# Varying an antibody against a bacterial zinc-finger protein

The target was a transcription factor zinc-finger domain-containing protein from Actinomycetes: MMDKLDGNGAAGLLHEVFGQEMTTAVATCASCGAAGPIGESDLYLDGPGTVIRCRHCTGVLILITQIRGIHCVDLMGVRAIDTVGTIA

The starting design was an antibody Fv: VH: EVQLQQSGPELVKPGASVKISCKASGYTFTDYHMNWVKQSHGKNLEWIGLINADEGYTRYNQKFKGKATLTVDKSSRTAYMELLSLTSEDSAVYYCARSELGWGIMDVWGAGTTVTVSS VL: DIQMTQTTSSLSASLGDRVTISCRASQDISFLLHWYQQKPDGTVNLLIFYSSFLQSGVPSRFSGSGSGTDYSLTISNLEQEDIATYFCQQDLYNTLTFGGGTKLEIK

Predicted structure:
């Protein structure tokens, strides 16, 4: 129960939380400035929650926990999230 | 078998610099960050920083910016830390510890290198 | 920076005892908390990661719990080889920080 997956492994949870497909969205790390698709970031799915980390510096990008069935989302580690095709 | 082999103890004078090494074996060196940790007085652990063994990207604890410089040599699978302008406060045991890229967990540690700064 | 506090700096316990070591963060770190064991010879081993997951090769008598700011490492059925100092460590933000350590001795 300690599997590390890429961010595509969290596609269902991310869709549930954000209401849209997120694995191709580009996250910019607040710590190191590296940008890349969330699906290519590393994550941990099992246990008390889900953490998605920057592959360049291991800084936390997205942290998702549950309290009584409600998803709590921490995005303080992300400078920007751009959904694919957000040119508009 | 995963091993991190650190260089031997250093006795140095104040104002000098020292460069210590951490040689990795038993795993793909470029899949990991190398972290450095200072242990003072056999007790307090302080994270100094990390280096991405593939890209060379570094991140430092603000306390150690200007004191420590982290480098890697991919061909020898060795990480280095240079400590500058040594004072007695730099006397400590220094550990290297790997963490898998994106994982964030220091799962294998070296045995430590004792640096003693004496006047 | 997030301060990690282990208020108990040393503990004495008997073989076979259940021991709990506490760690408190200065702010909510969710579950991003790890436990390390440092043997008397200086050897450091990862025990528990992400609050409650046991590292491969670590005996099942070790367990971790907690969330938010309060975390615990529990050792059931204490054995001689468990003589060590135990450190918690958070990795929520850019600067990783450690607790001050809890030295465990067997009387």
């Amino acid at each position: 129960m300690m599997d590390k997956l890429d961010g595509n492994g969290a596609a269902g949870l991310l869709h549930e939380v954000f209401g849209q497909e997120m694995t191709t969205a580009v996250a910019t790390c607040a710590s190191c400035g590296a940008a890349g698709p969330i699906g290519e970031s590393d994550l941990y799915l099992d246990g008390p929650g889900t953490v998605i980390r920057c592959r360049h510096c291991t800084g936390v990008l997205i942290l998702i926990t549950q309290i009584r069935g409600i998803h709590c989302v921490d995005l303080m580690g992300v400078r920007a999230i751009d959904t694919v095709g957000t040119i508009a | 078998e995963v091993q991190l082999q650190q260089s031997g103890p250093e006795l140095v004078k104040p104002g000098a610099s020292v460069k210590i090494s951490c040689k990795a074996s038993g795993y793909t060196f470029t899949d990991y960050h190398m972290n450095w940790v200072k242990q003072s007085h056999g007790k307090n652990l302080e994270w100094i920083g990390l280096i991405n063994a593939d890209e060379g990207y570094t991140r430092y604890n603000q306390k150690f910016k200007g004191k420590a410089t982290l480098t890697v040599d991919k061909s020898s699978r060795t990480a280095y830390m240079e400590l500058l302008s040594l004072t007695s406060e730099d006397s400590a045991v220094y550990y290297c510890a790997r963490s898998e890229l994106g994982w964030g967990i220091m799962d294998v540690w070296g045995a430590g290198t004792t640096v003693t700064v004496s006047s | 920076d997030i301060q990690m506090t282990q208020t108990t700096s040393s503990l004495s316990a008997s073989l076979g005892d259940r021991v709990t070591i506490s760690c408190r963060a200065s702010q909510d770190i969710s579950f991003l908390l790890h436990w390390y064991q440092q043997k008397p010879d200086g050897t450091v081993n990862l025990l528990i990661f992400y609050s409650s997951f046991l590292q491969s090769g670590v005996p099942s008598r070790f367990s971790g719990s907690g969330s938010g700011t309060d975390y615990s490492l529990t050792i059931s059925n204490l054995e001689q080889e468990d003589i060590a100092t135990y450190f918690c460590q958070q990795d929520l933000y850019n600067t990783l920080t450690f607790g001050g350590g809890t030295k465990l001795e067997i009387k």

In the starting complex, the heavy chain met target loop residues C32, H56, C57 and T58 and reached target K4. The light chain covered a largely nonpolar patch around target P48, V51 and L63, and formed a salt bridge with target R53. Numbering is sequential along each chain.

Nothing was tested in the laboratory; all structures and effects on binding were computed. Each round made changes to the best design so far, the incumbent, and was compared with it.

1. The opening round combined heavy E55R, heavy G102E and light N94D. Heavy E55 had hydrogen-bonded to target H56 and light N94 to target S31, while heavy G102 grazed target D42, R53, C54, R55 and T58. Predicted binding was weaker, so the starting design stayed. The variant could not be placed reliably. Glutamate may have crowded the space around the glycine, but either of the other charge changes could have been responsible.

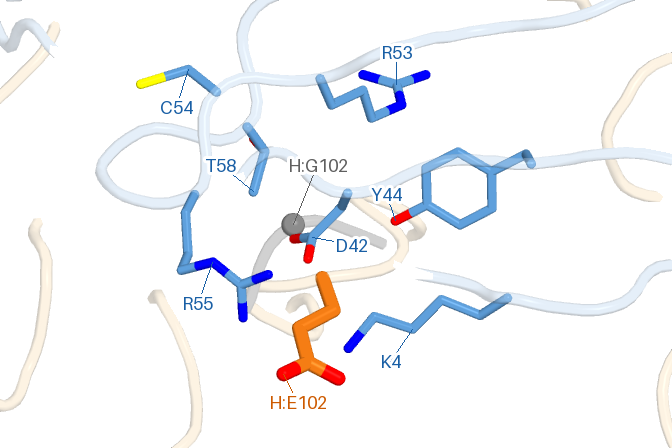
Heavy G102E is shown with the old residue in gray, the new in orange, and target residues including D42, R53 and R55 in blue. Each close-up shows one of several predicted models, with close polar atoms joined by dashes; the description keeps to bonds found in a majority of the models.

2. Next came heavy H33L, heavy Y57I and light N94S. Heavy H33 had hydrogen-bonded to the target H56 backbone and rested on target C57 and T58. Heavy Y57 had covered target C32, H56 and C57, and light N94 had bonded to target S31. Predicted affinity increased, and all three were kept. Leucine still met target C57 and T58, isoleucine target C32 and H56, and serine target S31, although both hydrogen bonds were gone. Aliphatic side chains may suit this cysteine-rich surface, but no change was isolated.

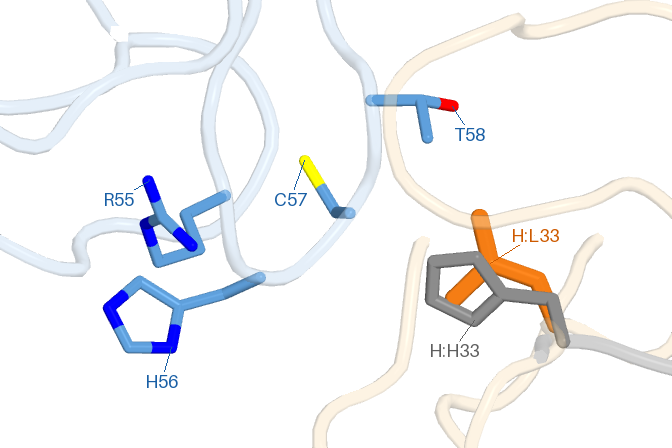
Heavy H33L is shown beside target H56, C57 and T58.

3. Heavy L101I altered a residue whose backbone hydrogen-bonded to target K4. The change strengthened predicted binding and was carried forward. Isoleucine preserved that bond and added packing against target R55. Branching closer to the backbone probably brought nonpolar atoms within reach of the arginine.

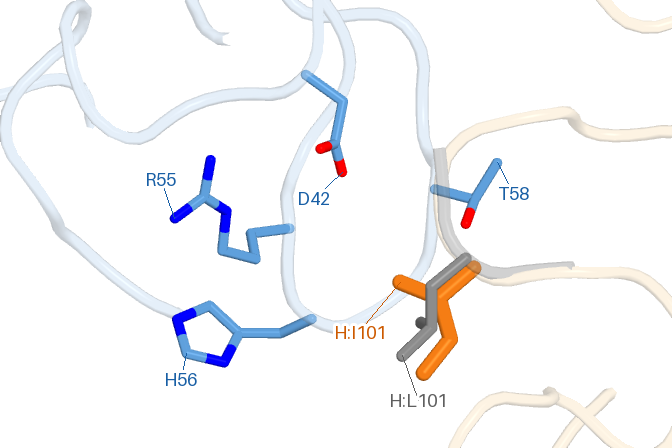
Heavy L101I appears with target D42, R55, H56 and T58.

4. Light Y93G removed a side chain that had hydrogen-bonded to target D74 and lain against target D74 and M76. Predicted affinity was essentially unchanged, and the incumbent stayed. Glycine made no lasting contact, but heavy L50 now met target C57 and light L92 met target V60, possibly offsetting the loss.

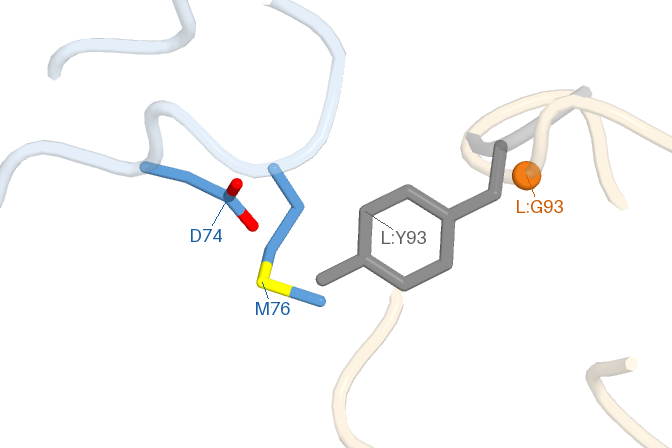
Light Y93G is shown near target D74 and M76.

5. Heavy R59Y replaced an arginine that had touched target S31 and C57 and hydrogen-bonded to the latter's backbone. Predicted affinity decreased, so arginine was retained. Tyrosine reached only target S31. Despite some new packing on target T58, heavy I57 lost target C32 and H56, and heavy G102 lost its backbone bond to target T58. The long, flexible arginine probably helped seat the neighboring loops.

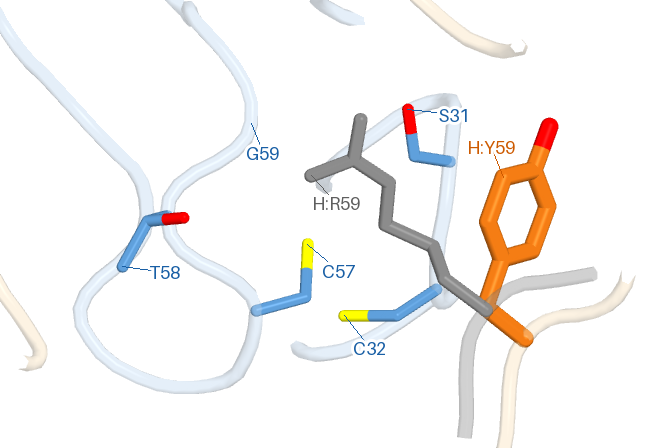
Heavy R59Y is drawn with target S31, C32 and C57.

6. Heavy I101M was joined by light D91F and Y93F. Heavy I101 had contacted target K4 and R55, light D91 had formed the salt bridge with target R53, and light Y93 had met target D74 and M76. Predicted binding was far weaker, and the set was discarded. No dependable arrangement emerged. Depriving target R53 of its acidic partner is a plausible cause, though that change was never tried alone.

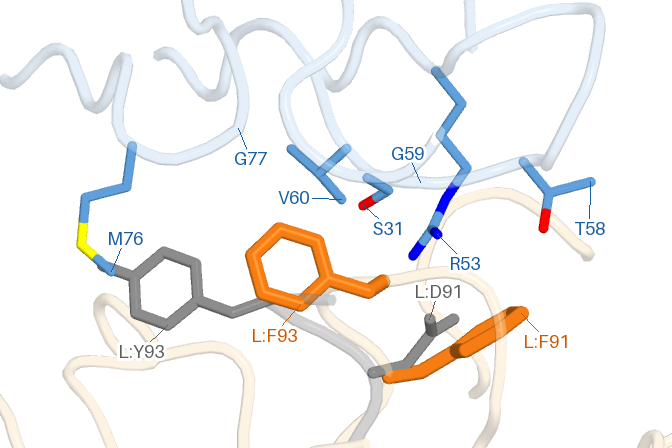
Light Y93F and D91F appear with target R53, V60 and M76.

7. This round brought together heavy I57Q, heavy R59F and light L32W. Heavy I57 had rested on target C32 and H56, and heavy R59 on target S31 and C57, while light L32 skimmed target V51, R53, V60 and L63. Predicted affinity decreased sharply, leaving the incumbent in place. The new contacts were too uncertain to read. Phenylalanine could not supply arginine's hydrogen bond, and tryptophan may have been too bulky.

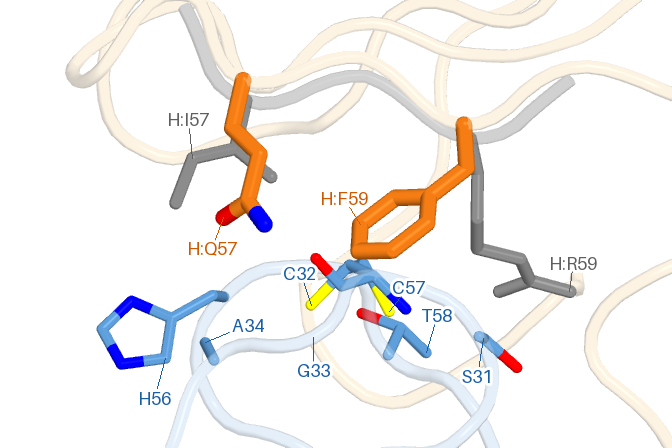
Heavy R59F and I57Q are laid onto the earlier design's pose beside target S31, C32, H56 and C57.

8. Heavy W103L was paired with heavy I105Y. The tryptophan had packed against target M2 and Y44, with a backbone hydrogen bond to the latter; the isoleucine had no consistent contact. The pair gave stronger predicted binding and entered the incumbent. Heavy L103 now bonded through its backbone to target R53, while heavy Y105 found no steady partner. The smaller leucine may have let the loop settle differently, but an indirect contribution from tyrosine remained possible.

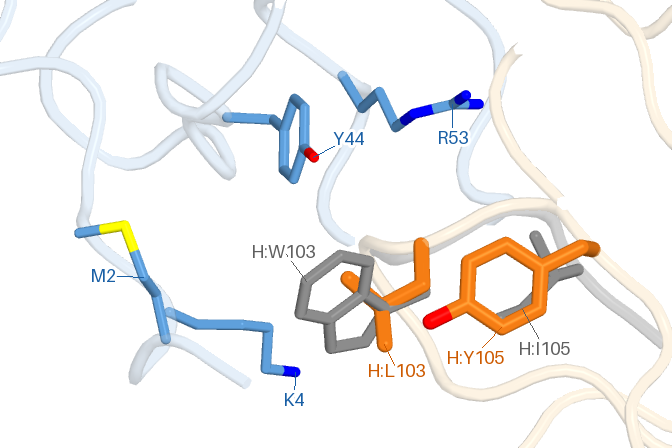
Heavy W103L and I105Y are shown with target M2, K4, Y44 and R53.

9. Heavy E55D came with light L96Y. The glutamate had both hydrogen-bonded to and leaned on target H56, whereas the leucine had no regular contact. Predicted binding hardly moved, and neither was adopted. Aspartate kept the bond without the packing, and tyrosine only brushed target T58, apparently adding little.

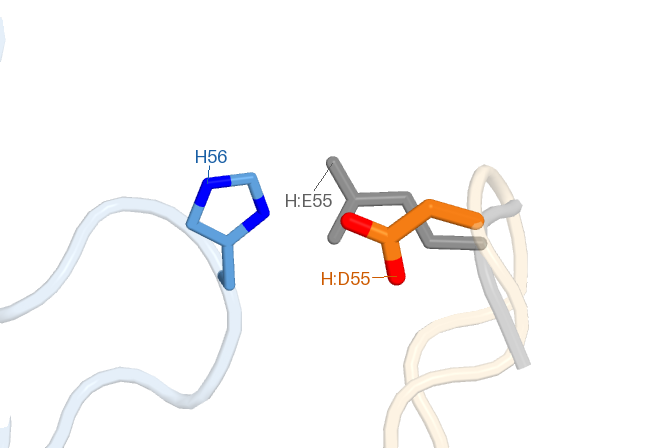
Heavy E55D is shown beside target H56.

10. Heavy G104T added a side chain where glycine had lain at the edge of target R53 and T58. Predicted binding weakened, so glycine stayed. Threonine pressed against target T58, but the backbone bond from heavy L103 to target R53 disappeared. The loop probably needed glycine's small size or flexibility more than extra packing.

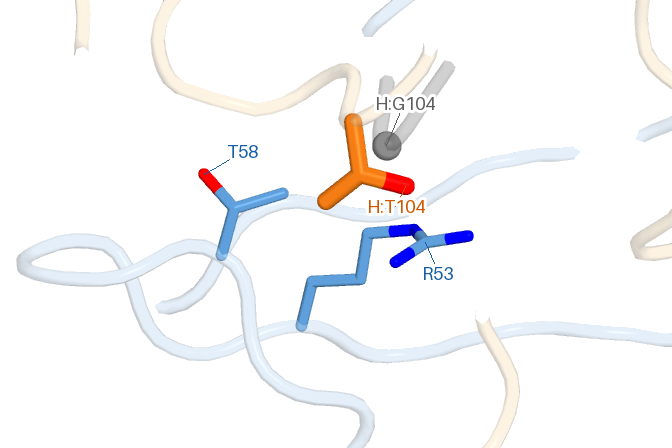
Heavy G104T appears with target R53 and T58.

11. Heavy E55D was then made alone, shortening the side chain that bonded to and rested on target H56. Predicted affinity stayed about level, and the incumbent was retained. The hydrogen bond survived, while heavy N52 gained packing on target H56 and heavy L50 on target C57. Either acid seemed adequate here.

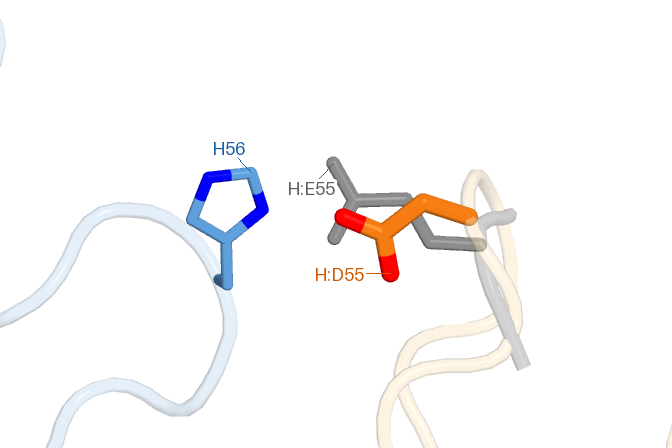
Heavy E55D is drawn with target H56.

12. Heavy N52S and I57L were combined with light S30H. Heavy N52 had hydrogen-bonded to the target H56 backbone, heavy I57 had covered target C32 and H56, and light S30 had grazed target L63 and T65. A decrease in predicted affinity ruled the set out. Serine lost the bond and leucine held only target C32, while light H30 and L32 settled against target L63. The losses at target H56 likely outweighed those gains.

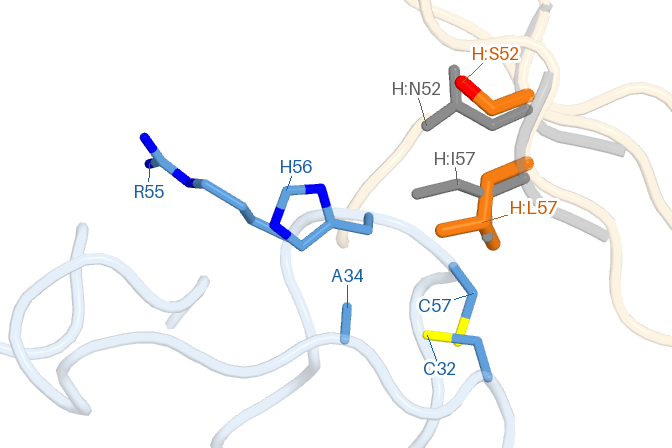
Heavy I57L and N52S appear near target C32, H56 and C57.

13. Heavy L33I, heavy N52Y and light Y93D followed. The old residues had contacted, respectively, target C57, the target H56 backbone, and target D74 and M76. Predicted binding was much weaker, and none was kept. With no trustworthy placement, contacts could not explain the result. Tyrosine might have crowded target H56, or aspartate might have repelled target D74.

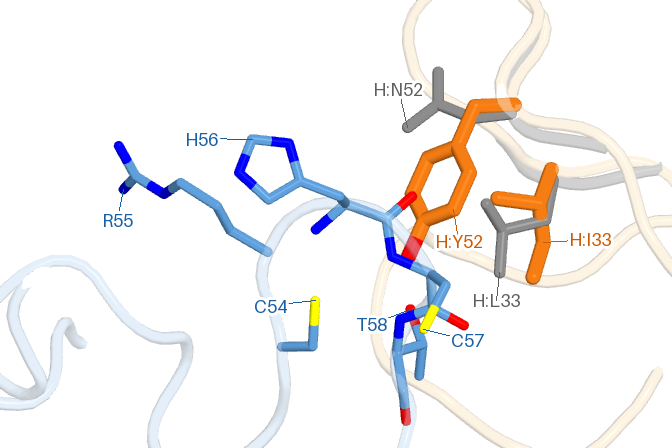
Heavy N52Y and L33I are laid onto the earlier design's pose near target H56, C57 and T58.

14. Heavy E100Y and I101E changed adjacent residues. In the incumbent, heavy E100 only brushed target K4 and T58, and the heavy I101 backbone bonded to target K4. Predicted affinity decreased steeply, and the pair was dropped. Tyrosine scarcely reached target T58. The new glutamate made backbone bonds to target K4 and Y44 but put its charge near target D42, and heavy G102 lost its bond to target T58. Repulsion may have overridden the packing gained elsewhere, although the two changes were not separated.

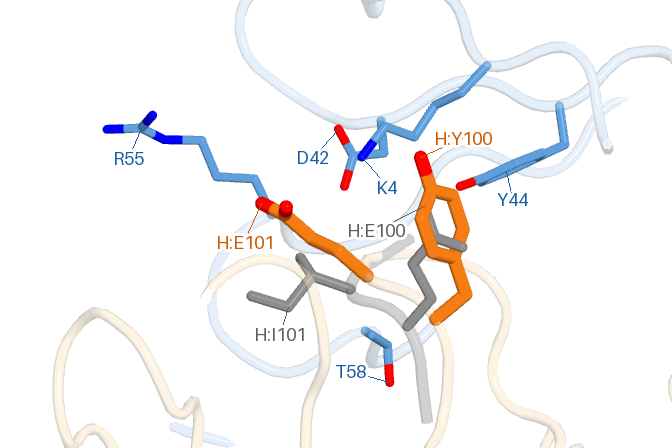
Heavy I101E and E100Y are shown with target K4, D42, Y44 and T58.

15. Heavy E55D returned alongside light Q55H and Y93F. Heavy E55 had engaged target H56, light Q55 had no steady contact, and light Y93 had bonded to target D74 and touched target M76. Predicted binding was stronger, and all three were adopted. Aspartate kept its hydrogen bond, histidine found no stable partner, and phenylalanine held only target M76. Light S94 gained a hydrogen bond to target S31, and the heavy L50 and N52 packing from round 11 reappeared. Since heavy E55D alone had been neutral, the benefit probably involved one or both light changes.

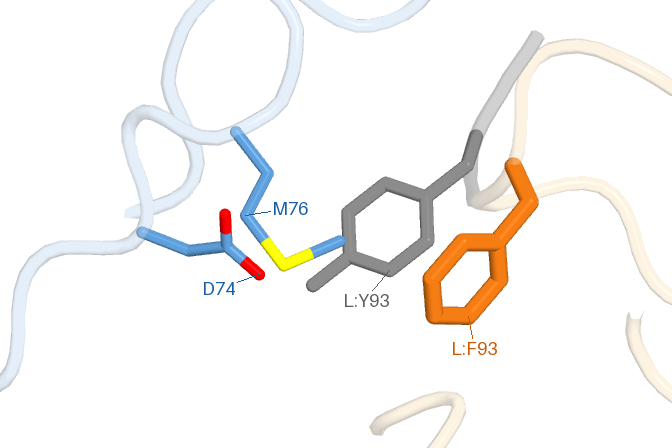
Light Y93F is shown beside target D74 and M76.

The best design overall came from round 15: VH: EVQLQQSGPELVKPGASVKISCKASGYTFTDYLMNWVKQSHGKNLEWIGLINADDGITRYNQKFKGKATLTVDKSSRTAYMELLSLTSEDSAVYYCARSEIGLGYMDVWGAGTTVTVSS VL: DIQMTQTTSSLSASLGDRVTISCRASQDISFLLHWYQQKPDGTVNLLIFYSSFLHSGVPSRFSGSGSGTDYSLTISNLEQEDIATYFCQQDLFSTLTFGGGTKLEIK

It carried heavy H33L, E55D, Y57I, L101I, W103L and I105Y, with light Q55H, Y93F and N94S. Its predicted binding was far stronger than the starting design's, though the interface was modelled with only moderate confidence.

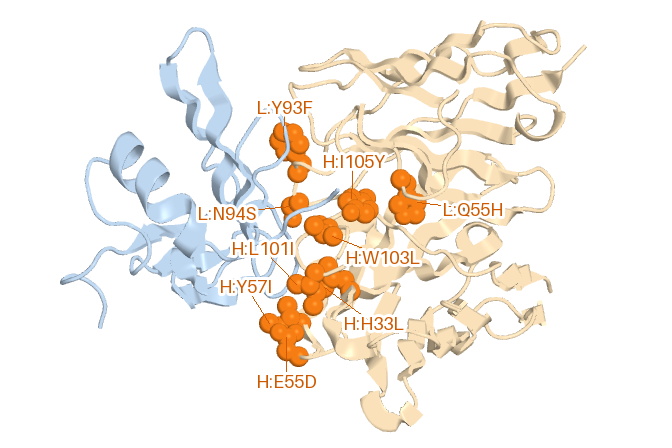
The whole final complex shows the target in pale blue, the binder in pale orange, and side chains that differ from the start as orange spheres.

Around target C32, H56 and C57, the predictions favored aliphatic side chains at heavy 33, 50 and 57, supported by hydrogen bonds from heavy N52, heavy R59 and either acid at heavy 55. Near target K4, R53, R55 and T58, they favored an acid at heavy 100, isoleucine at heavy 101, leucine at heavy 103 and glycines at heavy 102 and 104, with the loop's backbone doing much of the bonding. On the light chain, the favored design kept D91 and Y50 paired with target R53, an aromatic F31 over the nonpolar patch, and F93 against target M76.

The predictions argued most directly against tyrosine at heavy 59 and threonine at heavy 104. Less certainly, because the changes came in groups, they discouraged acids near target D42, replacing heavy N52, and removing the charge partner of target R53.